The starting design is an antibody Fv, a heavy and a light variable domain, set against 50S ribosomal protein L7ae from a Nitrosopumilales archaeon.

The target sequence: MAKILEKAVKDGMKEGKCIMGTKQAITSVKNSKLIVLSNSIPQDALEKIRGAAKNGKVSTIDFNGSSVELGKLCGVQYRVSTLSLSSMNESDLKSILKESKREVE

The starting design: VH: EVQLVESGGGLVQPGGSLRLSCAASEFTIDDYYMSWVRQAPGKGLEWVSVIYWNGNIYYADSVKGRFTISRDSSKNTLYLQMNSLRAEDTAVYYCARDTIFGYFDYWGQGTLVTVSS VL: DIQMTQPPSPLFASVGDRVTITCRASQSIENYLAWYQQKPGKAPKLLIYKASSLQSGVPSRFSGSGSETEFTLTISSLQPDDFATYYCQQYGFAPYTFGQGTKVEIK

Modelled complex:
Amino acid sequence: MAKILEKAVKDGMKEGKCIMGTKQAITSVKNSKLIVLSNSIPQDALEKIRGAAKNGKVSTIDFNGSSVELGKLCGVQYRVSTLSLSSMNESDLKSILKESKREVE
Amino acid sequence: EVQLVESGGGLVQPGGSLRLSCAASEFTIDDYYMSWVRQAPGKGLEWVSVIYWNGNIYYADSVKGRFTISRDSSKNTLYLQMNSLRAEDTAVYYCARDTIFGYFDYWGQGTLVTVSS
Amino acid sequence: DIQMTQPPSPLFASVGDRVTITCRASQSIENYLAWYQQKPGKAPKLLIYKASSLQSGVPSRFSGSGSETEFTLTISSLQPDDFATYYCQQYGFAPYTFGQGTKVEIK
Repeated sequence: MAKILEKAVKDGMKEGKCIMGTKQAITSVKNSKLIVLSNSIPQDALEKIRGAAKNGKVSTIDFNGSSVELGKLCGVQYRVSTLSLSSMNESDLKSILKESKREVE
Repeated sequence: EVQLVESGGGLVQPGGSLRLSCAASEFTIDDYYMSWVRQAPGKGLEWVSVIYWNGNIYYADSVKGRFTISRDSSKNTLYLQMNSLRAEDTAVYYCARDTIFGYFDYWGQGTLVTVSS
Repeated sequence: DIQMTQPPSPLFASVGDRVTITCRASQSIENYLAWYQQKPGKAPKLLIYKASSLQSGVPSRFSGSGSETEFTLTISSLQPDDFATYYCQQYGFAPYTFGQGTKVEIK
């Protein structure tokens, strides 16, 4: 698991720079730096958020975990299928995106 | 090596109170989820409470309103304040480190709480 | 609350036996299932997480399988060190719940 991603999520949650939920992430995509997707997100929701992210020129990343695990990373007891980060360090963003390109062995 | 050491167990009468402590070493408890899990004599394991890295707290229904989990970052110590104790609270209480995924990778040795007249 | 059911204890076995222990959830927990080993007077020890992932430092004779509601812990060749009680635990939904345990005893 990318520890840089985990730290970015925790920092964003501490600073109030996160939006949880697919519909809310779509509505606020223009303010997003990175959109994090659980591996258990329903296909129709996945298509909608990916379309919105493409139109808004916002990178998406697949979290190596389900919506239960992403929720736990966020510090909540409910599922989180989509998480939007509104700010983050540019070097961390580049590192996260570079590491995600290695998801295929 | 990660270590968790519980203390504060003992004999107490019904309606009494105890405070358990769990001293952690080799990691910072504020960076993890920390739980209390108990085991009645001859019985199985029961989750009691968790405090998340962000300070969010959750309790099992059986202890809600009577038990309070807390931590002291300067002492790297987890606490469980147990009030209004009942006979069914008799158990060995374990301090456990939760991964972000909800399973427990490190456990303390446990401290025995006996609630008896 | 999600109930976790293990078979009645004890389970008698001899060194060298293949031992299987089952665990059933009252509703789907996907793969959010962990297995613990506990010896008398000791704390539980994590063996398996995510139903089938082996925790670091756990011997490869331990394996886990299953998903949804039915899960199995397997010890491929029982060793003297493996006589213990084994608990399953679901961690998909709060409150986290454990099975009642399956004690593996010498035959």

Residues are numbered sequentially along each chain, not by an antibody scheme. Every structure and every change in binding here is a prediction, with nothing measured.

The Fv sits across two target helices and their neighboring loops. In the heavy chain's CDR-H2, W53 lies against the target's K10, K14 and C74, while Y52, N54, N56 and Y58 follow the target loop from G75 to Q77. Heavy Y33 and light Y96 both hydrogen bond to the target's K72, and heavy F101 and light Y32 rest against its E69. Salt bridges join light K50 to that same glutamate and light E30 to the target's R79.

The first round assesses heavy T99E, and the binder is predicted to underperform the starting design. The threonine, in CDR-H3, has no consistent contact with the target. With glutamate there, the model cannot settle on a reliable pose, so there are no contacts to explain the result. The starting design remains the working design.

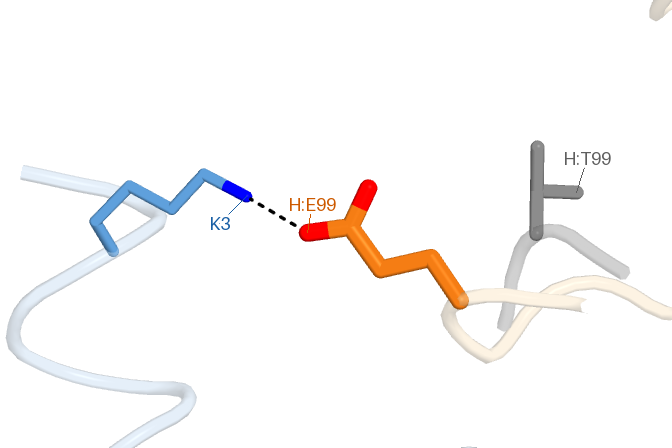
Heavy T99E near the target's K3, with the old side chain in gray, the new one in orange and the target in blue. In every panel, a dashed line is a polar contact in that particular model; a bond that most other predictions lack is treated as absent in the text.

After light Y32L, the modelled interface is far more stable. This CDR-L1 tyrosine hydrogen bonds to the target's S66 and leans on V68 and E69. Leucine gives up the hydrogen bond but keeps both packing partners, and heavy W53 now also reaches the target's M13. A compact, greasy side chain may fit the start of this helix better than a long aromatic one. Light L32 joins the working design.

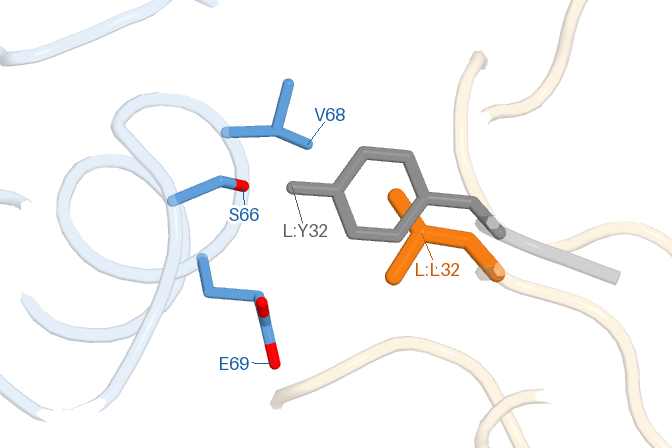
Light Y32L with the target's S66, V68 and E69.

With heavy W53F, the predicted complex is about as tight as the working design's. Tryptophan covers the target's K10, M13, K14, C74 and G75 and hydrogen bonds to the backbone of L73. Phenylalanine has no ring NH to make that bond, but it covers the same patch and presses against L73, which may compensate. The tryptophan stays.

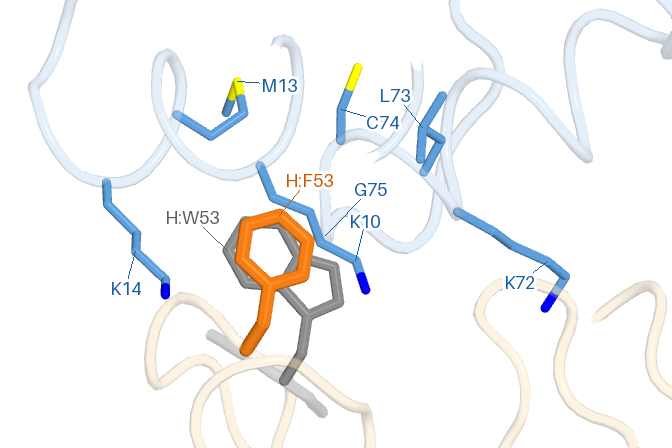
Heavy W53F among the target's K10, M13, K14 and K72 to G75.

Here's the deal with heavy Y52D: it is predicted to bind far worse. In the working design, the tyrosine lies over the target's G75 and hydrogen bonds to Q77. The aspartate variant yields no trustworthy pose. One possibility is that a short, charged side chain is a poor cover for the backbone a glycine leaves exposed.

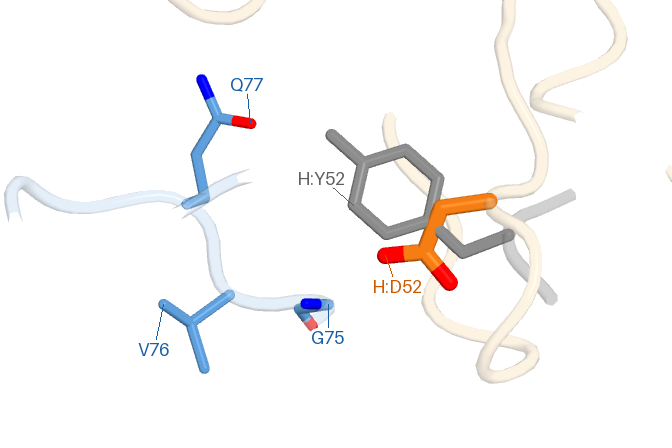
Heavy Y52D beside the target's G75, V76 and Q77.

Heavy Y52N also underperforms the working design in the prediction. Asparagine keeps a hydrogen bond to the target's Q77 and adds one to the backbone of G75, but the ring's packing is gone. Polar contacts alone do not seem to replace a broad, flat surface here, so the tyrosine is kept.

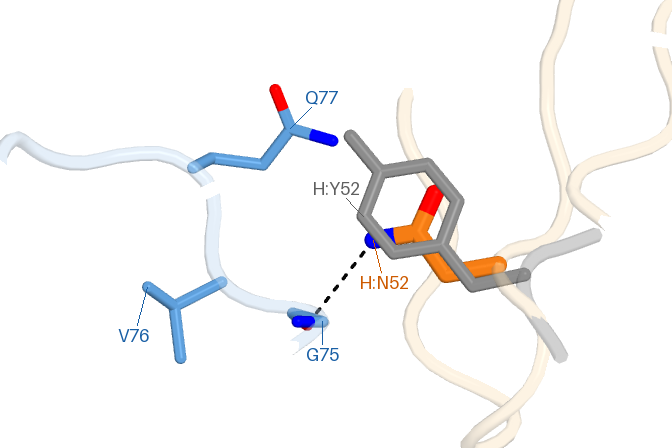
Heavy Y52N alongside the target's G75 to Q77 loop.

Heavy T99E comes up again, now with light L32 in place, and the computed interface is more stable. Where threonine has no lasting partner, glutamate forms a salt bridge with the target's K3. That attraction apparently outweighs sitting close to the target's negatively charged E6. The reversal from the first round suggests that a replacement's value can depend on the rest of the binder. Heavy E99 is carried forward.

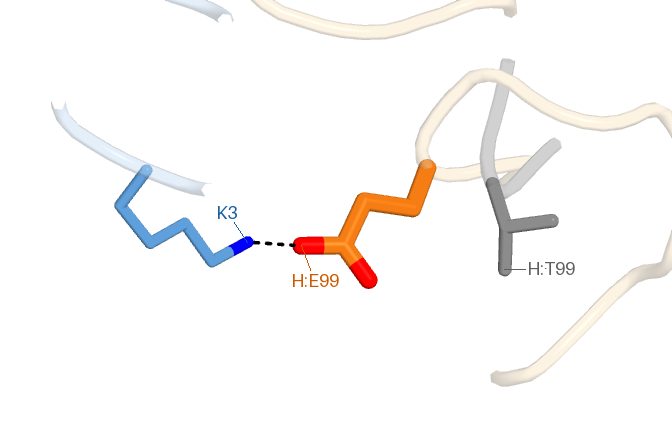
Heavy T99E and the target's K3.

When heavy W53F is tried on this updated design, the complex is predicted to be looser. Phenylalanine again covers the patch but drops the hydrogen bond to the target's L73 backbone. Heavy N54 gains a bond to the target's C74 backbone and heavy F101 settles against K72, while light F93 comes away from R79. These shifts do not clearly explain why the trade costs more this time. Heavy W53 stays.

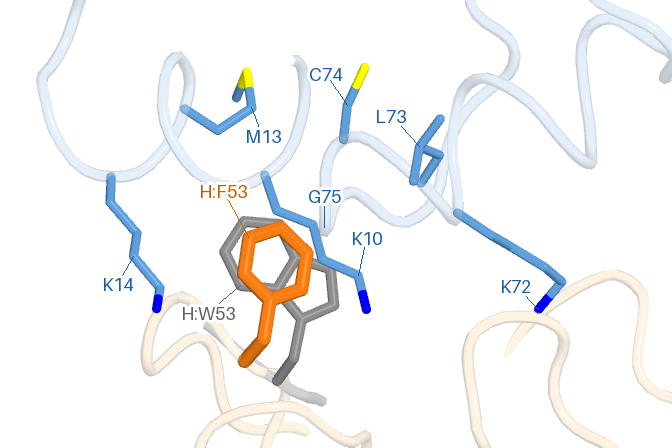
Heavy W53F with the target's K10, M13, K14, L73 and neighboring residues.

The light A94G variant is expected to bind worse. This CDR-L3 alanine uses its backbone to hydrogen bond to the target's Q77. Glycine has the same backbone atoms, yet the bond disappears, as does the one from light G92 to the target's K72. Glycine's flexibility probably lets the loop drift out of register.

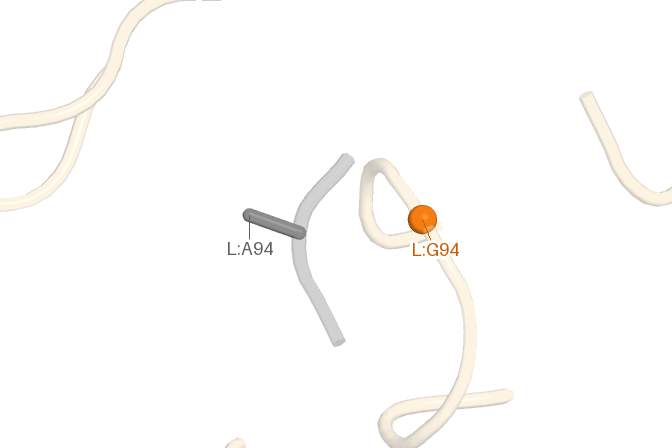
Light A94G, with the old binder laid onto the new pose and no target residue close enough to draw.

With heavy Y32D, the binder is predicted to outperform the working design. Neither tyrosine nor aspartate at this CDR-H1 position holds a contact with the target. What changes is that heavy E99 no longer sits close to the target's E6. Relief of that repulsion may contribute, though the contacts do not show how it comes about. Heavy D32 enters the working design.

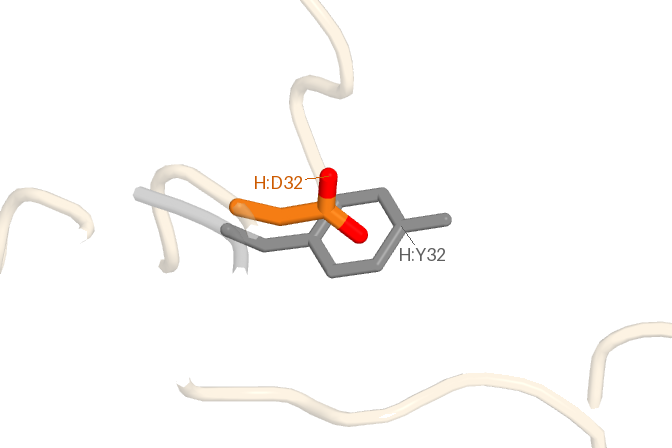
Heavy Y32D, with no target residue near enough to be shown.

Next door, heavy Y33N leaves the modelled interface about as stable as before. The tyrosine rests against the target's K72 and hydrogen bonds to its backbone, and asparagine does neither. Heavy I100, however, picks up packing against the target's K10 and L73, which may offset the loss. The working design keeps its tyrosine.

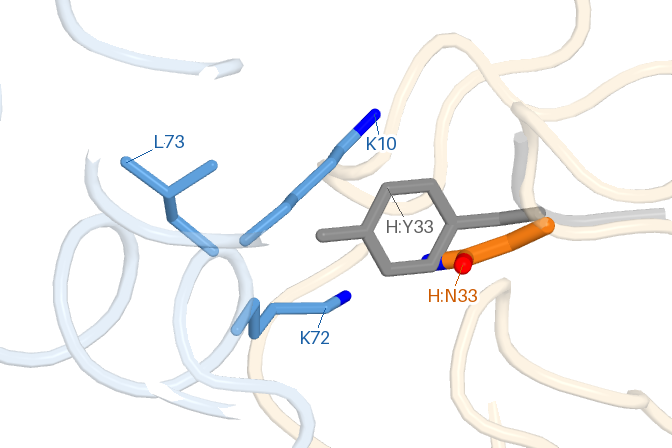
Heavy Y33N near the target's K10, K72 and L73.

The complex bearing light Y96G is predicted to be far looser. This CDR-L3 tyrosine both lies along the target's K72 and hydrogen bonds to it, and glycine offers nothing in its place. Light G92 also loses the target's K72, light F93 loses V68 and light E30 loses S66, while heavy Y52 gains packing against Q77. The tyrosine appears to brace much of the light chain's grip.

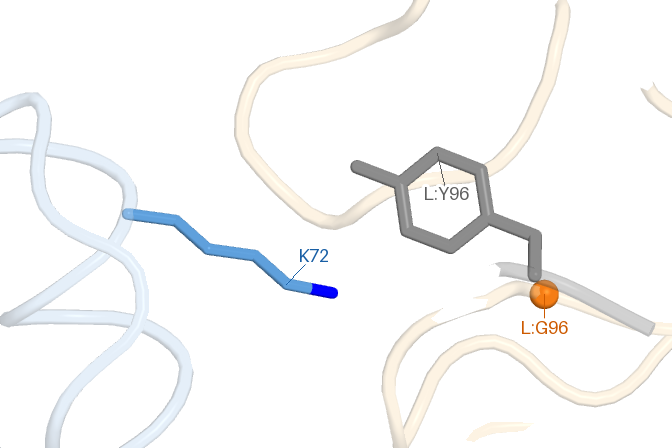
Light Y96G and the target's K72.

As for heavy W53Q, its computed binding is far worse. Of the whole patch under the tryptophan, glutamine reaches only the target's K10. Heavy N54 slips from the target's G75 to C74, and new hydrogen bonds from heavy Y33 and Y58 to the target backbone do not rescue the design. A methionine flanked by lysine stems seems to call for a large aromatic face.

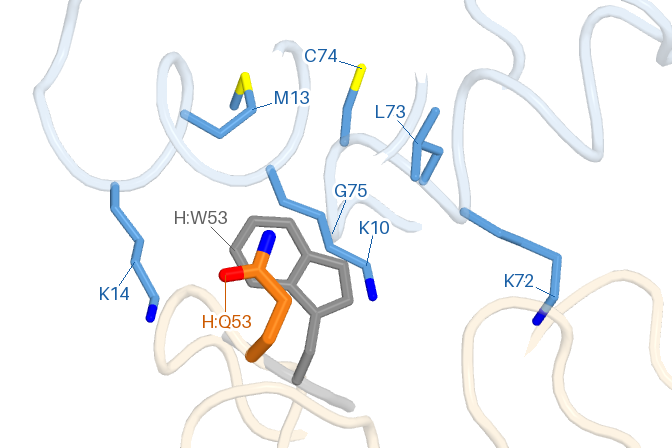
Heavy W53Q facing the target's K10, M13, K14 and K72 to G75.

Heavy F101R falls short of the working design in the prediction. This CDR-H3 phenylalanine nestles against the target's F63 and E69, and its backbone bonds to K72. Arginine forms a salt bridge with E69 and a hydrogen bond to the N64 backbone, but leaves F63 and K72. Meanwhile light K50 loses its own bridge to the target's E69, and light F93 loses K72 and R79. In effect, arginine seems to spend aromatic packing on a charge partner the binder already has.

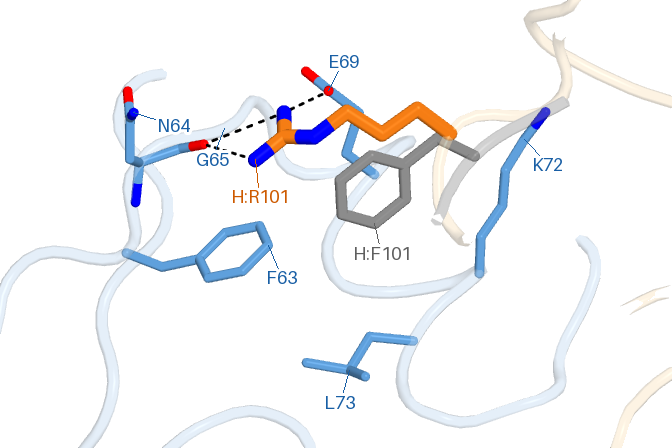
Heavy F101R with the target's F63, N64, E69 and K72.

After light L32A, the interface is predicted to be less stable. Leucine fits against the target's V68 and E69, whereas alanine only grazes V68. Heavy W53 and N54 also lose the target's G75, and new links from heavy D98 to K72 and light S28 to R79 do not make up the difference. With tyrosine and alanine both trailing leucine, a medium-sized hydrophobic side chain looks like the best fit.

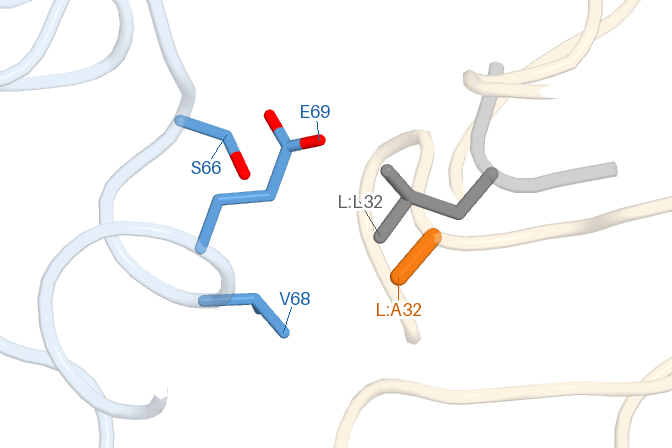
Light L32A beside the target's S66, V68 and E69.

Light Y96I gives a looser predicted complex. Isoleucine is shorter than tyrosine, has no hydroxyl and fails to engage the target's K72. Heavy Y52 and D98 pick up that lysine, but the backbones of heavy F101 and light Y91 release it, and light E30 loses the target's S66. Hydrophobic bulk alone does not appear to be enough.

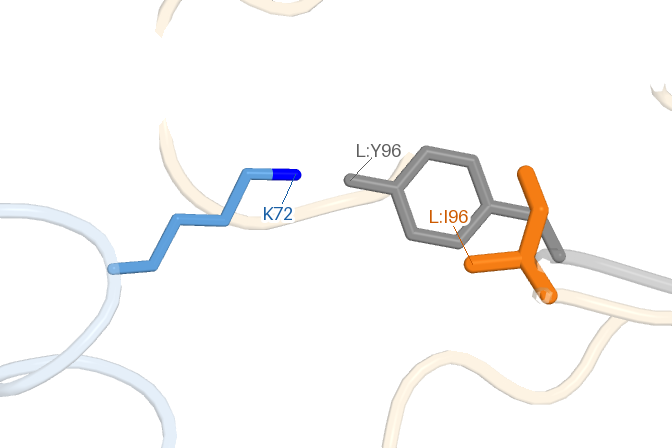
Light Y96I near the target's K72.

The heavy N54S variant is expected to bind worse. Like asparagine, serine touches the target's G75 and hydrogen bonds to its backbone. The only contact lost is elsewhere, between the heavy F101 backbone and the target's K72, so the local chemistry does not explain the drop. Asparagine stays.

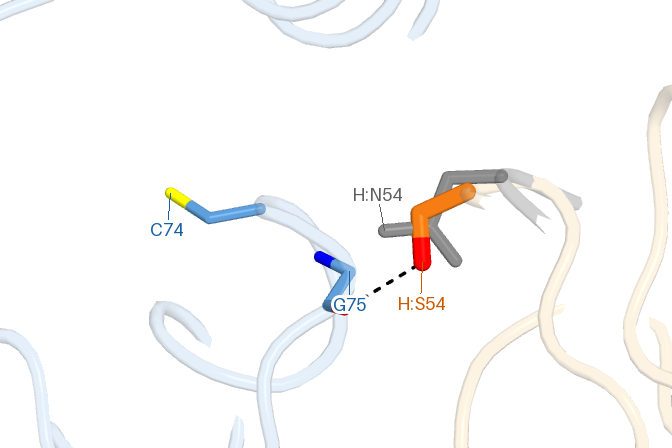
Heavy N54S with the target's C74 and G75.

With light Y96W, the binder is predicted to underperform by a wide margin. Tryptophan loses the target's K72 and only brushes Q77. Heavy Y52 and D98 again take up the lysine, while heavy F101 lets go of it, heavy Y52 loses its bond to the target's Q77 and light E30 its bond to S66. Since a larger ring fails as the smaller side chains do, the site probably depends on tyrosine's particular shape and hydroxyl.

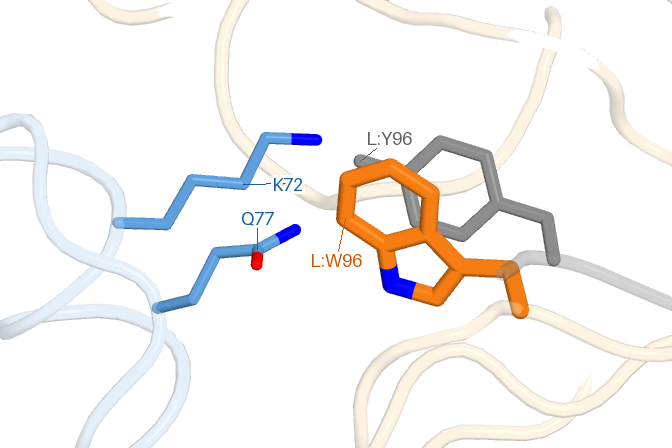
Light Y96W with the target's K72 and Q77.

Heavy Y52T makes the modelled interface less stable. Threonine only skims the target's G75 and Q77, where tyrosine covers the first and bonds to the second. Heavy N54 shifts its hydrogen bond from the target's G75 to C74, and light F93 loses R79. As with aspartate and asparagine, a short side chain seems unable to stand in for the ring.

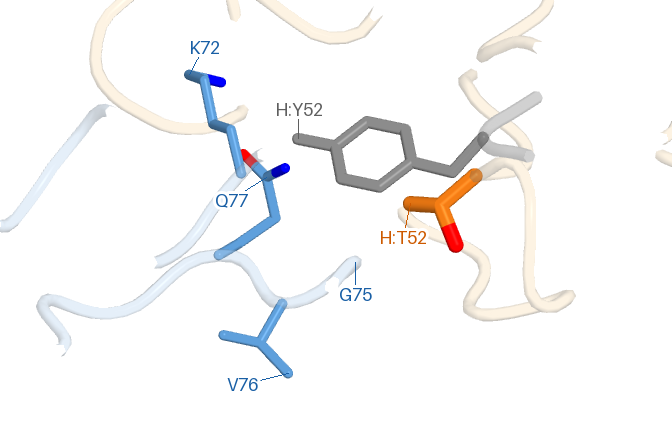
Heavy Y52T near the target's K72, G75, V76 and Q77.

The best design overall carries light Y32L, heavy T99E and heavy Y32D. It is predicted to bind far better than the start, with moderate confidence in the modelled interface.

The final design: VH: EVQLVESGGGLVQPGGSLRLSCAASEFTIDDDYMSWVRQAPGKGLEWVSVIYWNGNIYYADSVKGRFTISRDSSKNTLYLQMNSLRAEDTAVYYCARDEIFGYFDYWGQGTLVTVSS VL: DIQMTQPPSPLFASVGDRVTITCRASQSIENLLAWYQQKPGKAPKLLIYKASSLQSGVPSRFSGSGSETEFTLTISSLQPDDFATYYCQQYGFAPYTFGQGTKVEIK

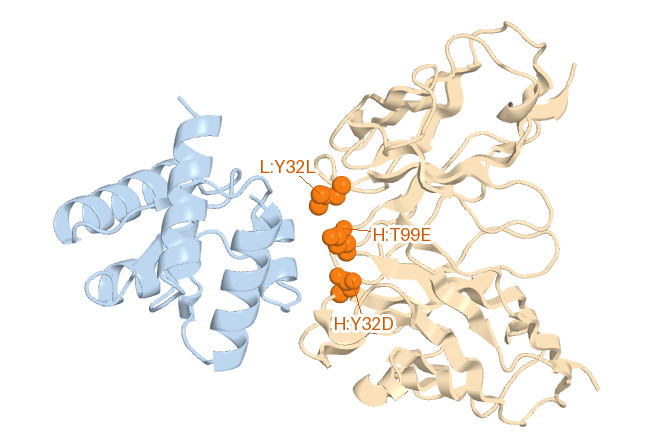
The whole final complex, with the target in pale blue, the binder in pale orange and the side chains that differ from the start as orange spheres.

So what does this target want? The predictions favor a binder organized around the target's K72, with tyrosine at light 96 and backbone hydrogen bonds from CDR-L3 and heavy F101. They favor a large aromatic at heavy 53 over the target's K10, M13 and K14, preferably tryptophan, along with tyrosine at heavy 52 and asparagine at heavy 54 against the G75 loop. Leucine at light 32 suits the target's V68 and E69, and phenylalanine at heavy 101 suits its F63. Heavy 33 appears more forgiving.

Charge looks most useful where it finds a free partner, as heavy E99 does with the target's K3 once light L32 is present. Aspartate at heavy 32 is also favored, perhaps indirectly. The predictions argue against short polar side chains at heavy 52, glutamine at heavy 53, arginine at heavy 101, alanine at light 32, glycine at light 94 and every replacement tried at light 96. On this surface, new hydrogen bonds and salt bridges seldom appear to repay the loss of a well-seated side chain.